The target is an MGMT family protein, with the sequence: MAEKKTGLLFQCIYTLVKQIPPGYVCSYGCLAQKVGCTARTVGFALSALPARNDVPWQRIVNSRGMISPRADGGRHQLQRDLLEIEGVCFDGTNRIDLIAHGWNFP

The starting binder is a nanobody, numbered sequentially along its chain: QVQLQESGGGLVQAGGSLRLSCAASGNIFNIYFMGWYRQAPGKERELVAGIFDDGRTVYADSVKGRFTISRDNAKNTVYLQMNSLKPEDTAVYYCAVVKTDDPSGREWYQYWGQGTQVTVSS

In silico complex, binder last:
């Protein structure tokens, strides 16, 4: 079933994202490598999350340690706010230090 | 279009309490997150407390144990009980909501209130 295969891939992505603890982040590319997919596919999976979900989607950032631009401003701003409450620091160029905050999956 | 009406700000002495209210009206379906932000002069706006549609709450470390956020789901109103107030809590407090445009939750928008001044005198 085509839906079954897509659903399994997205579930793998969501399962790994759930393992990232507060105060840590992972890039789209790093997560994609762990899953065996592309960073674009990780982006699609996160954008497909329903409004009511338990996946800490805010902990996925780009390889520069930045929140990816989005067409709507609401999710972008909320992502920053949630990360800051979790103790993630942004520098003067809106970058997160991925050495300090990057998550290494076991 | 969402309208946010804040109330409850004012002047209070250190150690005192205030309760802020924020009522959301207009197109209020699919509100995912309601939060209180504050901005002191010369500082960036910061999230102080927030509540998700499933009841989970988040607090800035600087207010944990002193502030409590709660929500009346039927009225789409969020409250911030602020106890043990300190002069450093002095700021304009803004209510904000994050909601989606459609039932699938794929596009999210953020709406802001006008702000209410909280001044804590020593």

All structures and binding effects below are computed rather than measured, so they may be mistaken.

## Trial 1: Gln110 to Trp

Binder Gln110, in CDR3, rests against target Gln77. With Trp in its place, the design is predicted to bind more tightly and becomes the running best.

Trp110 keeps that contact, adds target Gly74 and Leu78, and hydrogen-bonds to the Gly74 backbone. Its broad ring and hydrogen-bond donor probably more than repay the loss of a contact between binder Val98 and target Leu78.

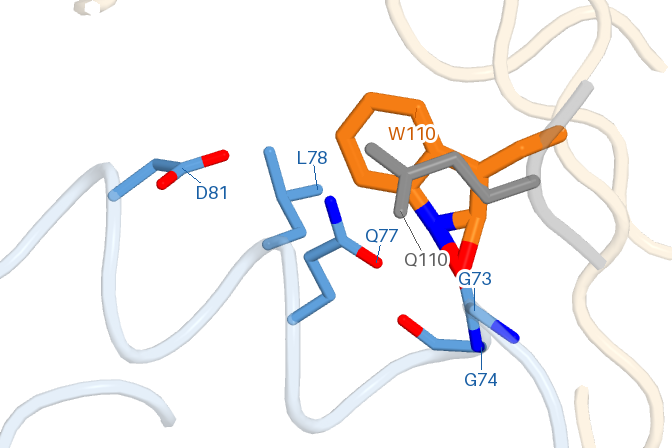
Gln110 to Trp, with the old side chain gray, the new one orange, and target residues including Gly74, Gln77 and Leu78 blue. The close-ups each come from a single predicted structure, whose polar contacts are dashed; only those that persist from model to model count as bonds in the text.

## Trial 2: Tyr32 to Asp

In the running best, Tyr32 of CDR1 lies against target Ala51 and Leu78 and hydrogen-bonds to target Trp57. When it becomes Asp, predicted affinity falls sharply, and Tyr stays.

The variant has no reliable modelled placement on the target. A short, charged side chain is probably a poor substitute for an aromatic ring on this largely nonpolar patch.

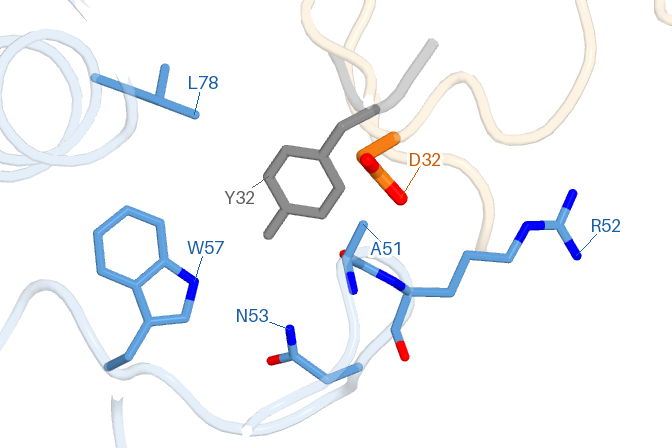
Tyr32 to Asp, with target Ala51, Trp57 and Leu78.

## Trial 3: Val58 to Phe

This mutation enlarges Val58, a CDR2 residue that contacts target Ile85, to Phe. The variant underperforms the running best in silico by a wide margin and is dropped.

Its binding geometry is uncertain, so its contacts offer no explanation. Both residues are hydrophobic, which suggests that the difficulty is the size or shape of the ring.

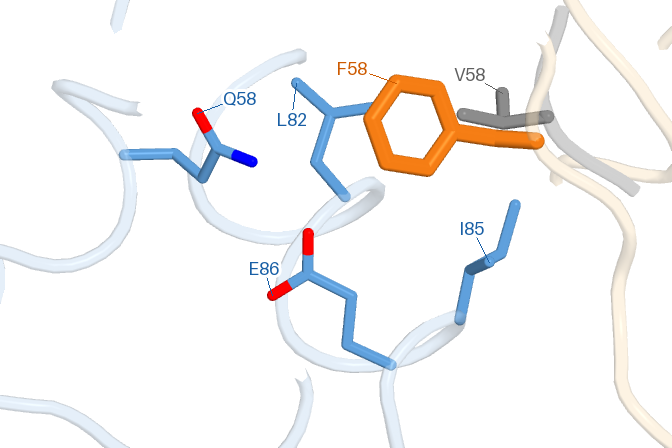
Val58 to Phe, with target Leu82, Ile85 and Glu86.

## Trial 4: Asp54 to Ser and Thr100 to Asp

Binder Asp54 in CDR2, which grazes target Asn53, becomes Ser, while Thr100 in CDR3, which grazes target Ala51, becomes Asp. The design is predicted to bind more weakly, so the pair is set aside.

Neither new residue holds a consistent contact with the target. The lost contacts are faint, and this trial cannot say which mutation carries the cost.

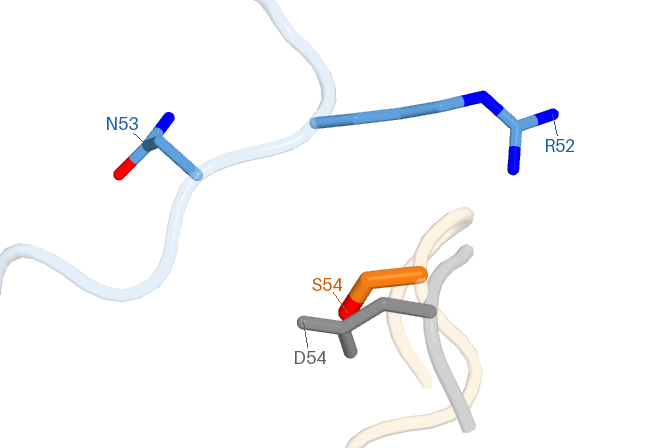
Asp54 to Ser, with target Arg52 and Asn53.

## Trial 5: Thr100 to Ser

Now binder Thr100, with its light touch on target Ala51, changes alone to Ser. Predicted affinity falls, and the running best keeps Thr.

Ser100 makes no lasting target contact, and binder Ala60 in the framework loses its contact with target Ile85. Ser retains the hydroxyl of Thr but lacks its methyl group, so the branched shape may help set the loop and the way the binder sits.

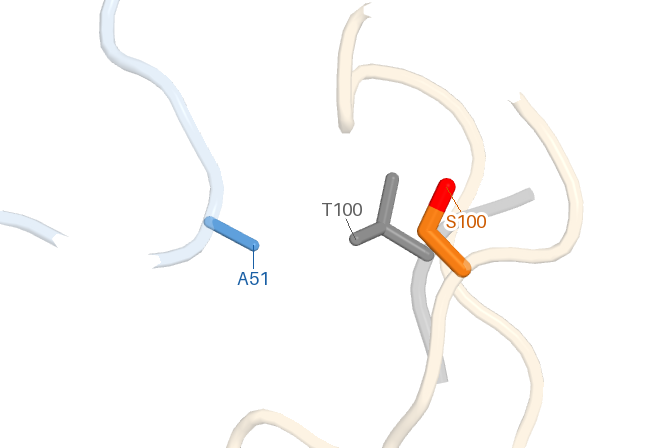
Thr100 to Ser, with target Ala51.

## Trial 6: Thr100 to Phe

The same binder Thr100, at the edge of target Ala51, is replaced by the much larger Phe. This variant underperforms in silico and is not kept.

No dependable bound structure emerges. Since a smaller and a larger side chain both do worse, Thr may suit the local shape of CDR3, although its marginal target contact explains little.

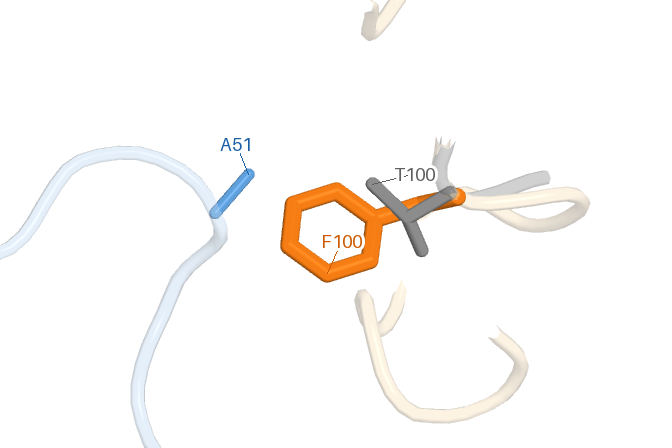
Thr100 to Phe, with target Ala51.

## Trial 7: Tyr32 to Gln and Arg106 to Leu

Gln replaces binder Tyr32, which contacts target Ala51, Trp57 and Leu78, and Leu replaces Arg106 of CDR3, which only brushes target Ser47. The result is predicted to bind far more weakly, leaving the running best unchanged.

The binder cannot be placed with confidence. Loss of the aromatic ring at position 32 is a plausible cause, in line with trial 2, but Leu106 may contribute.

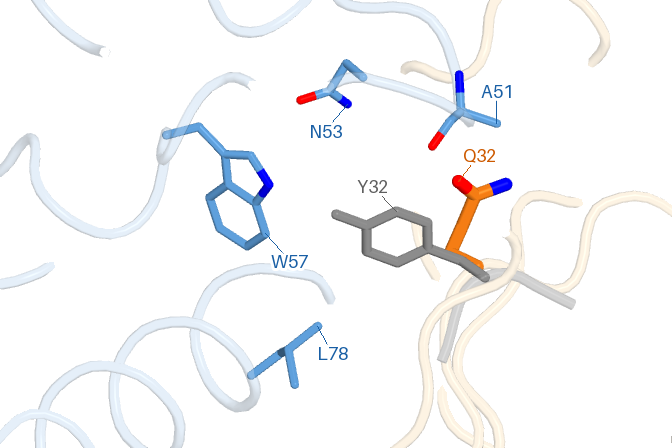
Tyr32 to Gln, with target Ala51, Trp57 and Leu78.

## Trial 8: Tyr32 to His and Asp54 to Ser

Binder Tyr32, against target Ala51, Trp57 and Leu78, becomes His, and binder Asp54, just reaching target Asn53, becomes Ser. Predicted affinity rises sharply, and both mutations enter the running best.

The binder shifts on the target. His32 rests on target Ala51, and Ser54 hydrogen-bonds to the backbone of target Asn53. Binder Phe33 gains target Leu82 and binder Val98 regains target Leu78, although binder Arg56 now sits near the like charge of target Arg59.

A smaller ring that is still aromatic may let the hydrophobic surfaces settle together. Neither mutation is tested alone, however, so the credit belongs to the pair.

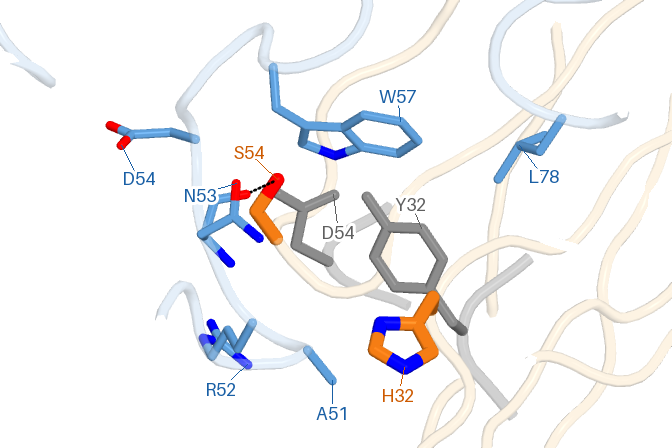
Tyr32 to His and Asp54 to Ser, with target Ala51, Asn53, Trp57 and Leu78.

## Trial 9: Asp53 to Glu and Tyr59 to Lys

In CDR2, Asp53 lies against target Arg52 and becomes Glu, while Tyr59 skims target Ile85 and becomes Lys. The variant outperforms the running best in silico and takes its place.

Glu53 contacts both target Ala51 and Arg52, with a backbone hydrogen bond to the latter. Lys59 remains at the fringe of target Ile85. The longer reach of Glu is a reasonable explanation, though the two effects are not separated.

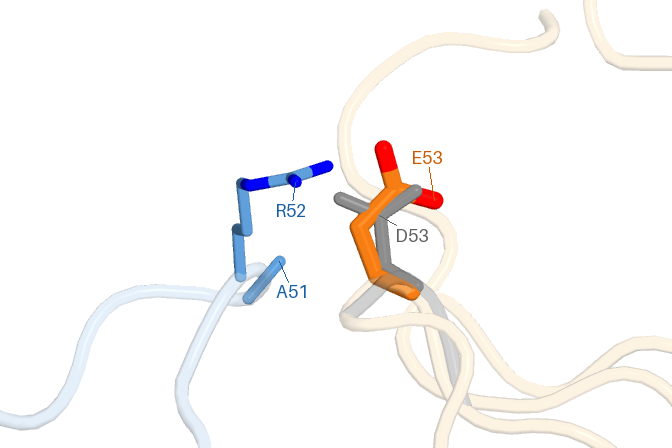
Asp53 to Glu, with target Ala51 and Arg52.

## Trial 10: Arg56 to His and Val98 to Thr

Arg56 of CDR2, near the positive charge of target Arg59, changes to His, and Val98 of CDR3, against target Leu78, changes to Thr. Predicted affinity drops steeply, and neither mutation is retained.

The modelled complex is too uncertain to interpret. His might ease charge repulsion, whereas Thr would put a hydroxyl beside a hydrophobic leucine. That mismatch could be the cost, but so could the loss of Arg.

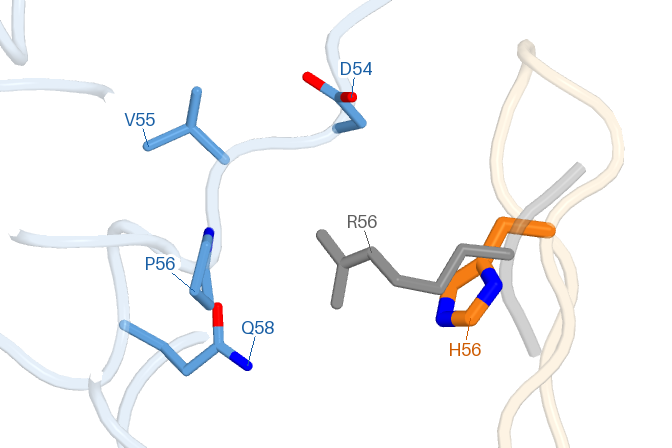
Arg56 to His, with target Asp54, Val55, Pro56 and Gln58.

## Trial 11: Phe52 to His and Val98 to Phe

Phe52 of CDR2 sits on target Leu82 and becomes His, while binder Val98 sits on target Leu78 and becomes Phe. In silico the pair underperforms heavily, so the running best stands.

No convincing bound arrangement is found. His may be too polar for one leucine, or Phe too bulky for the space beside the other.

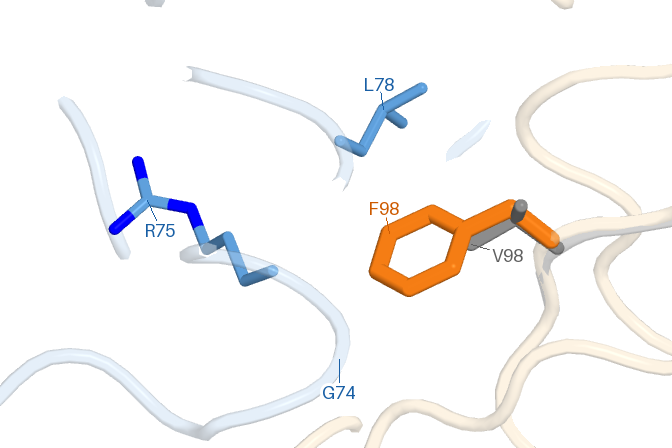
Val98 to Phe, laid onto the earlier design's pose, with target Gly74, Arg75 and Leu78.

## Trial 12: Trp110 to Leu

Binder Trp110 covers target Gly74, Gln77 and Leu78 and hydrogen-bonds to the Gly74 backbone. With Leu here, the design is predicted to bind much more weakly, and Trp is retained.

Leu110 reaches only target Gln77. Binder Trp108 loses target Leu78 but gains a backbone-to-backbone hydrogen bond with target Gly74, and binder Val58 picks up target Leu82. These gains apparently do not compensate. With Gln and Leu both behind Trp, this position seems to need the large ring, its hydrogen bond, or both.

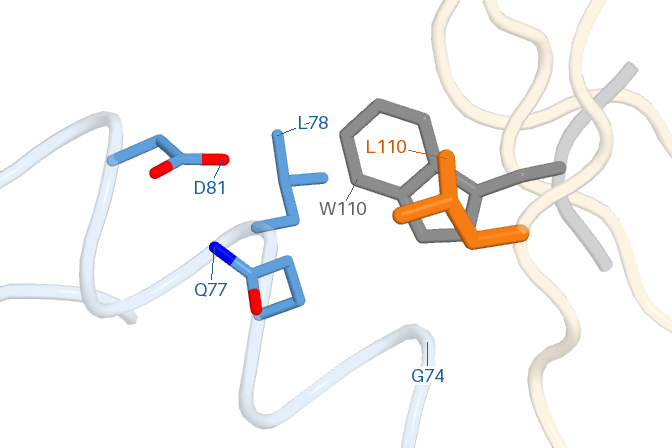
Trp110 to Leu, with target Gly74, Gln77 and Leu78.

## Trial 13: Val98 to Tyr and Arg106 to His

Tyr replaces binder Val98, which contacts target Leu78, and His replaces binder Arg106, which now lightly touches target Asp72. There is a large fall in predicted affinity, and the pair is discarded.

Tyr98 lies against target Gly74, Arg75 and Leu78 and hydrogen-bonds to target Asp72 and the Arg75 backbone, while His106 has no stable contact. Binder His32 gains hydrogen bonds to target Trp57 and the Ala51 backbone. However, binder Trp108 loses target Trp57 and Gly74, and binder Glu53 loses target Ala51.

Tyr may be crowding Trp108 out of place, though His106 could share the blame. New hydrogen bonds need not improve a design when existing packing is disturbed.

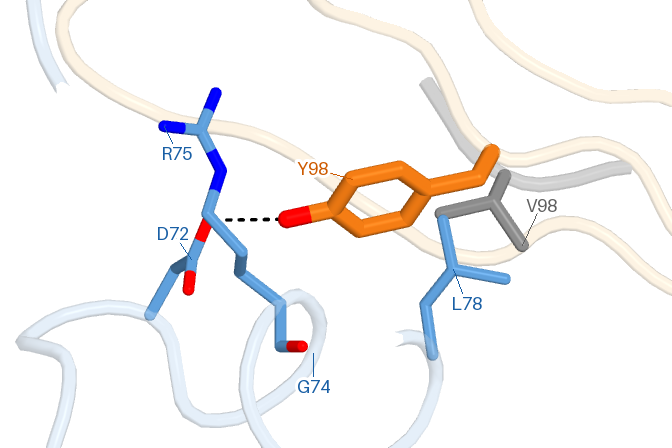
Val98 to Tyr, with target Asp72, Gly74, Arg75 and Leu78.

## Trial 14: Ser54 to Glu

In the running best, binder Ser54 only grazes target Arg52 and Asn53. Changing it to Glu raises predicted affinity, and the mutation is carried forward.

Glu54 rests against target Asn53 and Asp54. Binder Arg56 now also contacts target Asp54 and hydrogen-bonds to the target Asn53 backbone, while binder Val58 gains target Leu82. Glu sits beside an acidic target residue, so direct charge attraction is an unlikely explanation. More probably it reaches farther than Ser or Asp and helps position Arg56.

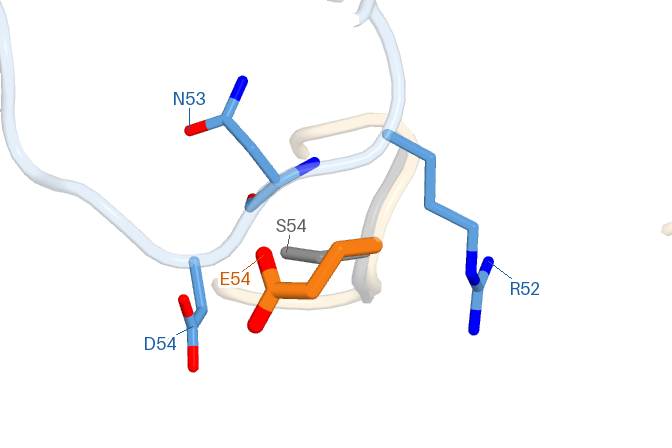
Ser54 to Glu, with target Arg52, Asn53 and Asp54.

## Trial 15: Glu107 to Asp

Glu107 of CDR3, in marginal contact with target Asp72, is shortened to Asp. Predicted affinity is essentially unchanged, and the running best keeps Glu.

Asp107 lies near the like charge of target Asp72. The mutation preserves the charge at a peripheral position, which may be why it matters so little.

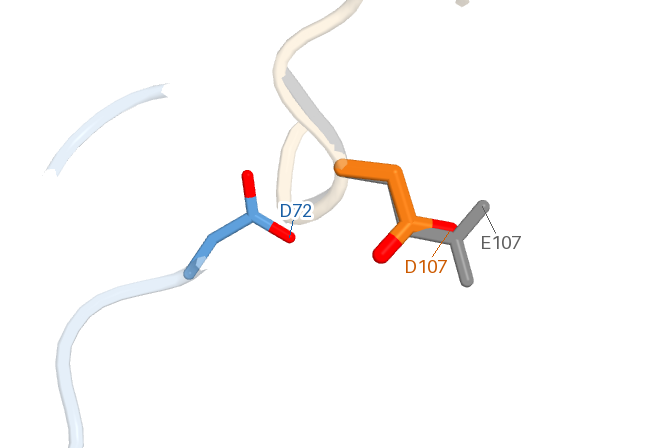
Glu107 to Asp, with target Asp72.

## Trial 16: Val98 to Met and Trp108 to Ile

Binder Val98, on target Leu78, becomes Met. Ile replaces Trp108 of CDR3, which spans target Trp57, Asp72, Gly74, Arg75 and Leu78 and makes a backbone hydrogen bond to Asp72. The variant is predicted to bind far more weakly and is rejected.

Its position on the target is unresolved. Ile probably cannot cover the surface that Trp does, but every other pair that alters Val98 also fares poorly, so either mutation could be responsible.

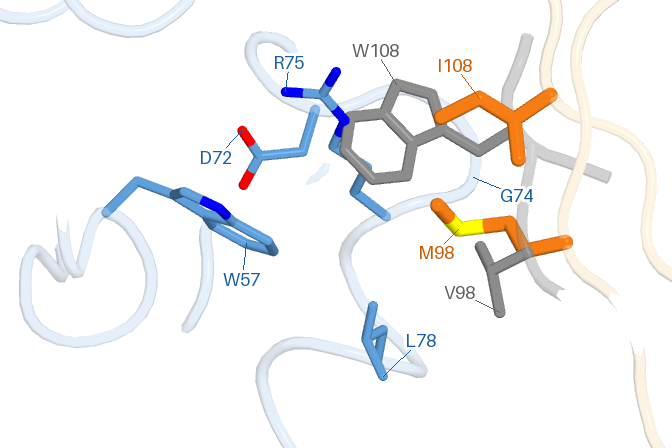
Trp108 to Ile and Val98 to Met, with target Trp57, Asp72, Gly74, Arg75 and Leu78.

## The final design

The overall best is the design from trial 14: QVQLQESGGGLVQAGGSLRLSCAASGNIFNIHFMGWYRQAPGKERELVAGIFEEGRTVKADSVKGRFTISRDNAKNTVYLQMNSLKPEDTAVYYCAVVKTDDPSGREWYWYWGQGTQVTVSS

It differs from the start by Tyr32 to His, Asp53 to Glu, Asp54 to Glu (by way of Ser), Tyr59 to Lys and Gln110 to Trp. It is predicted to bind far more tightly than the start, with a confidently modelled interface.

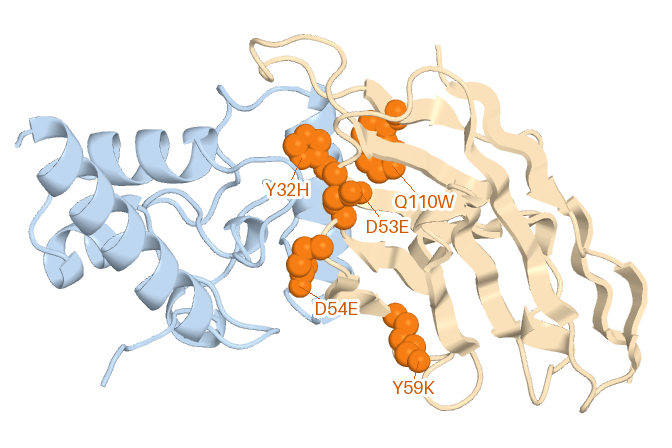
The final complex, with the target pale blue, the binder pale orange, and side chains that differ from the start as orange spheres.

The predictions favor a binder that covers the target's helical Leu78, Leu82 and Ile85 with closely fitting hydrophobic side chains. Binder Trp108 and Trp110 supply broad rings around target Gly74 and Leu78, with compact Val98 alongside. Binder Phe33, Leu47, Phe52, Val58 and Ala60 extend this surface, and framework Tyr37 hydrogen-bonds to target Asp81.

Along the target loop from Ala51 to Asp54, the favored binder combination is a small aromatic His32, long Glu side chains at 53 and 54, and Arg56 bonding to the target backbone.

The predictions argue against nonaromatic polar residues at binder position 32, Phe at 58, and replacing Thr100 or Trp110. Changes to Phe52, Arg56, Val98, Arg106 and Trp108 also look risky, though that evidence comes only from paired mutations.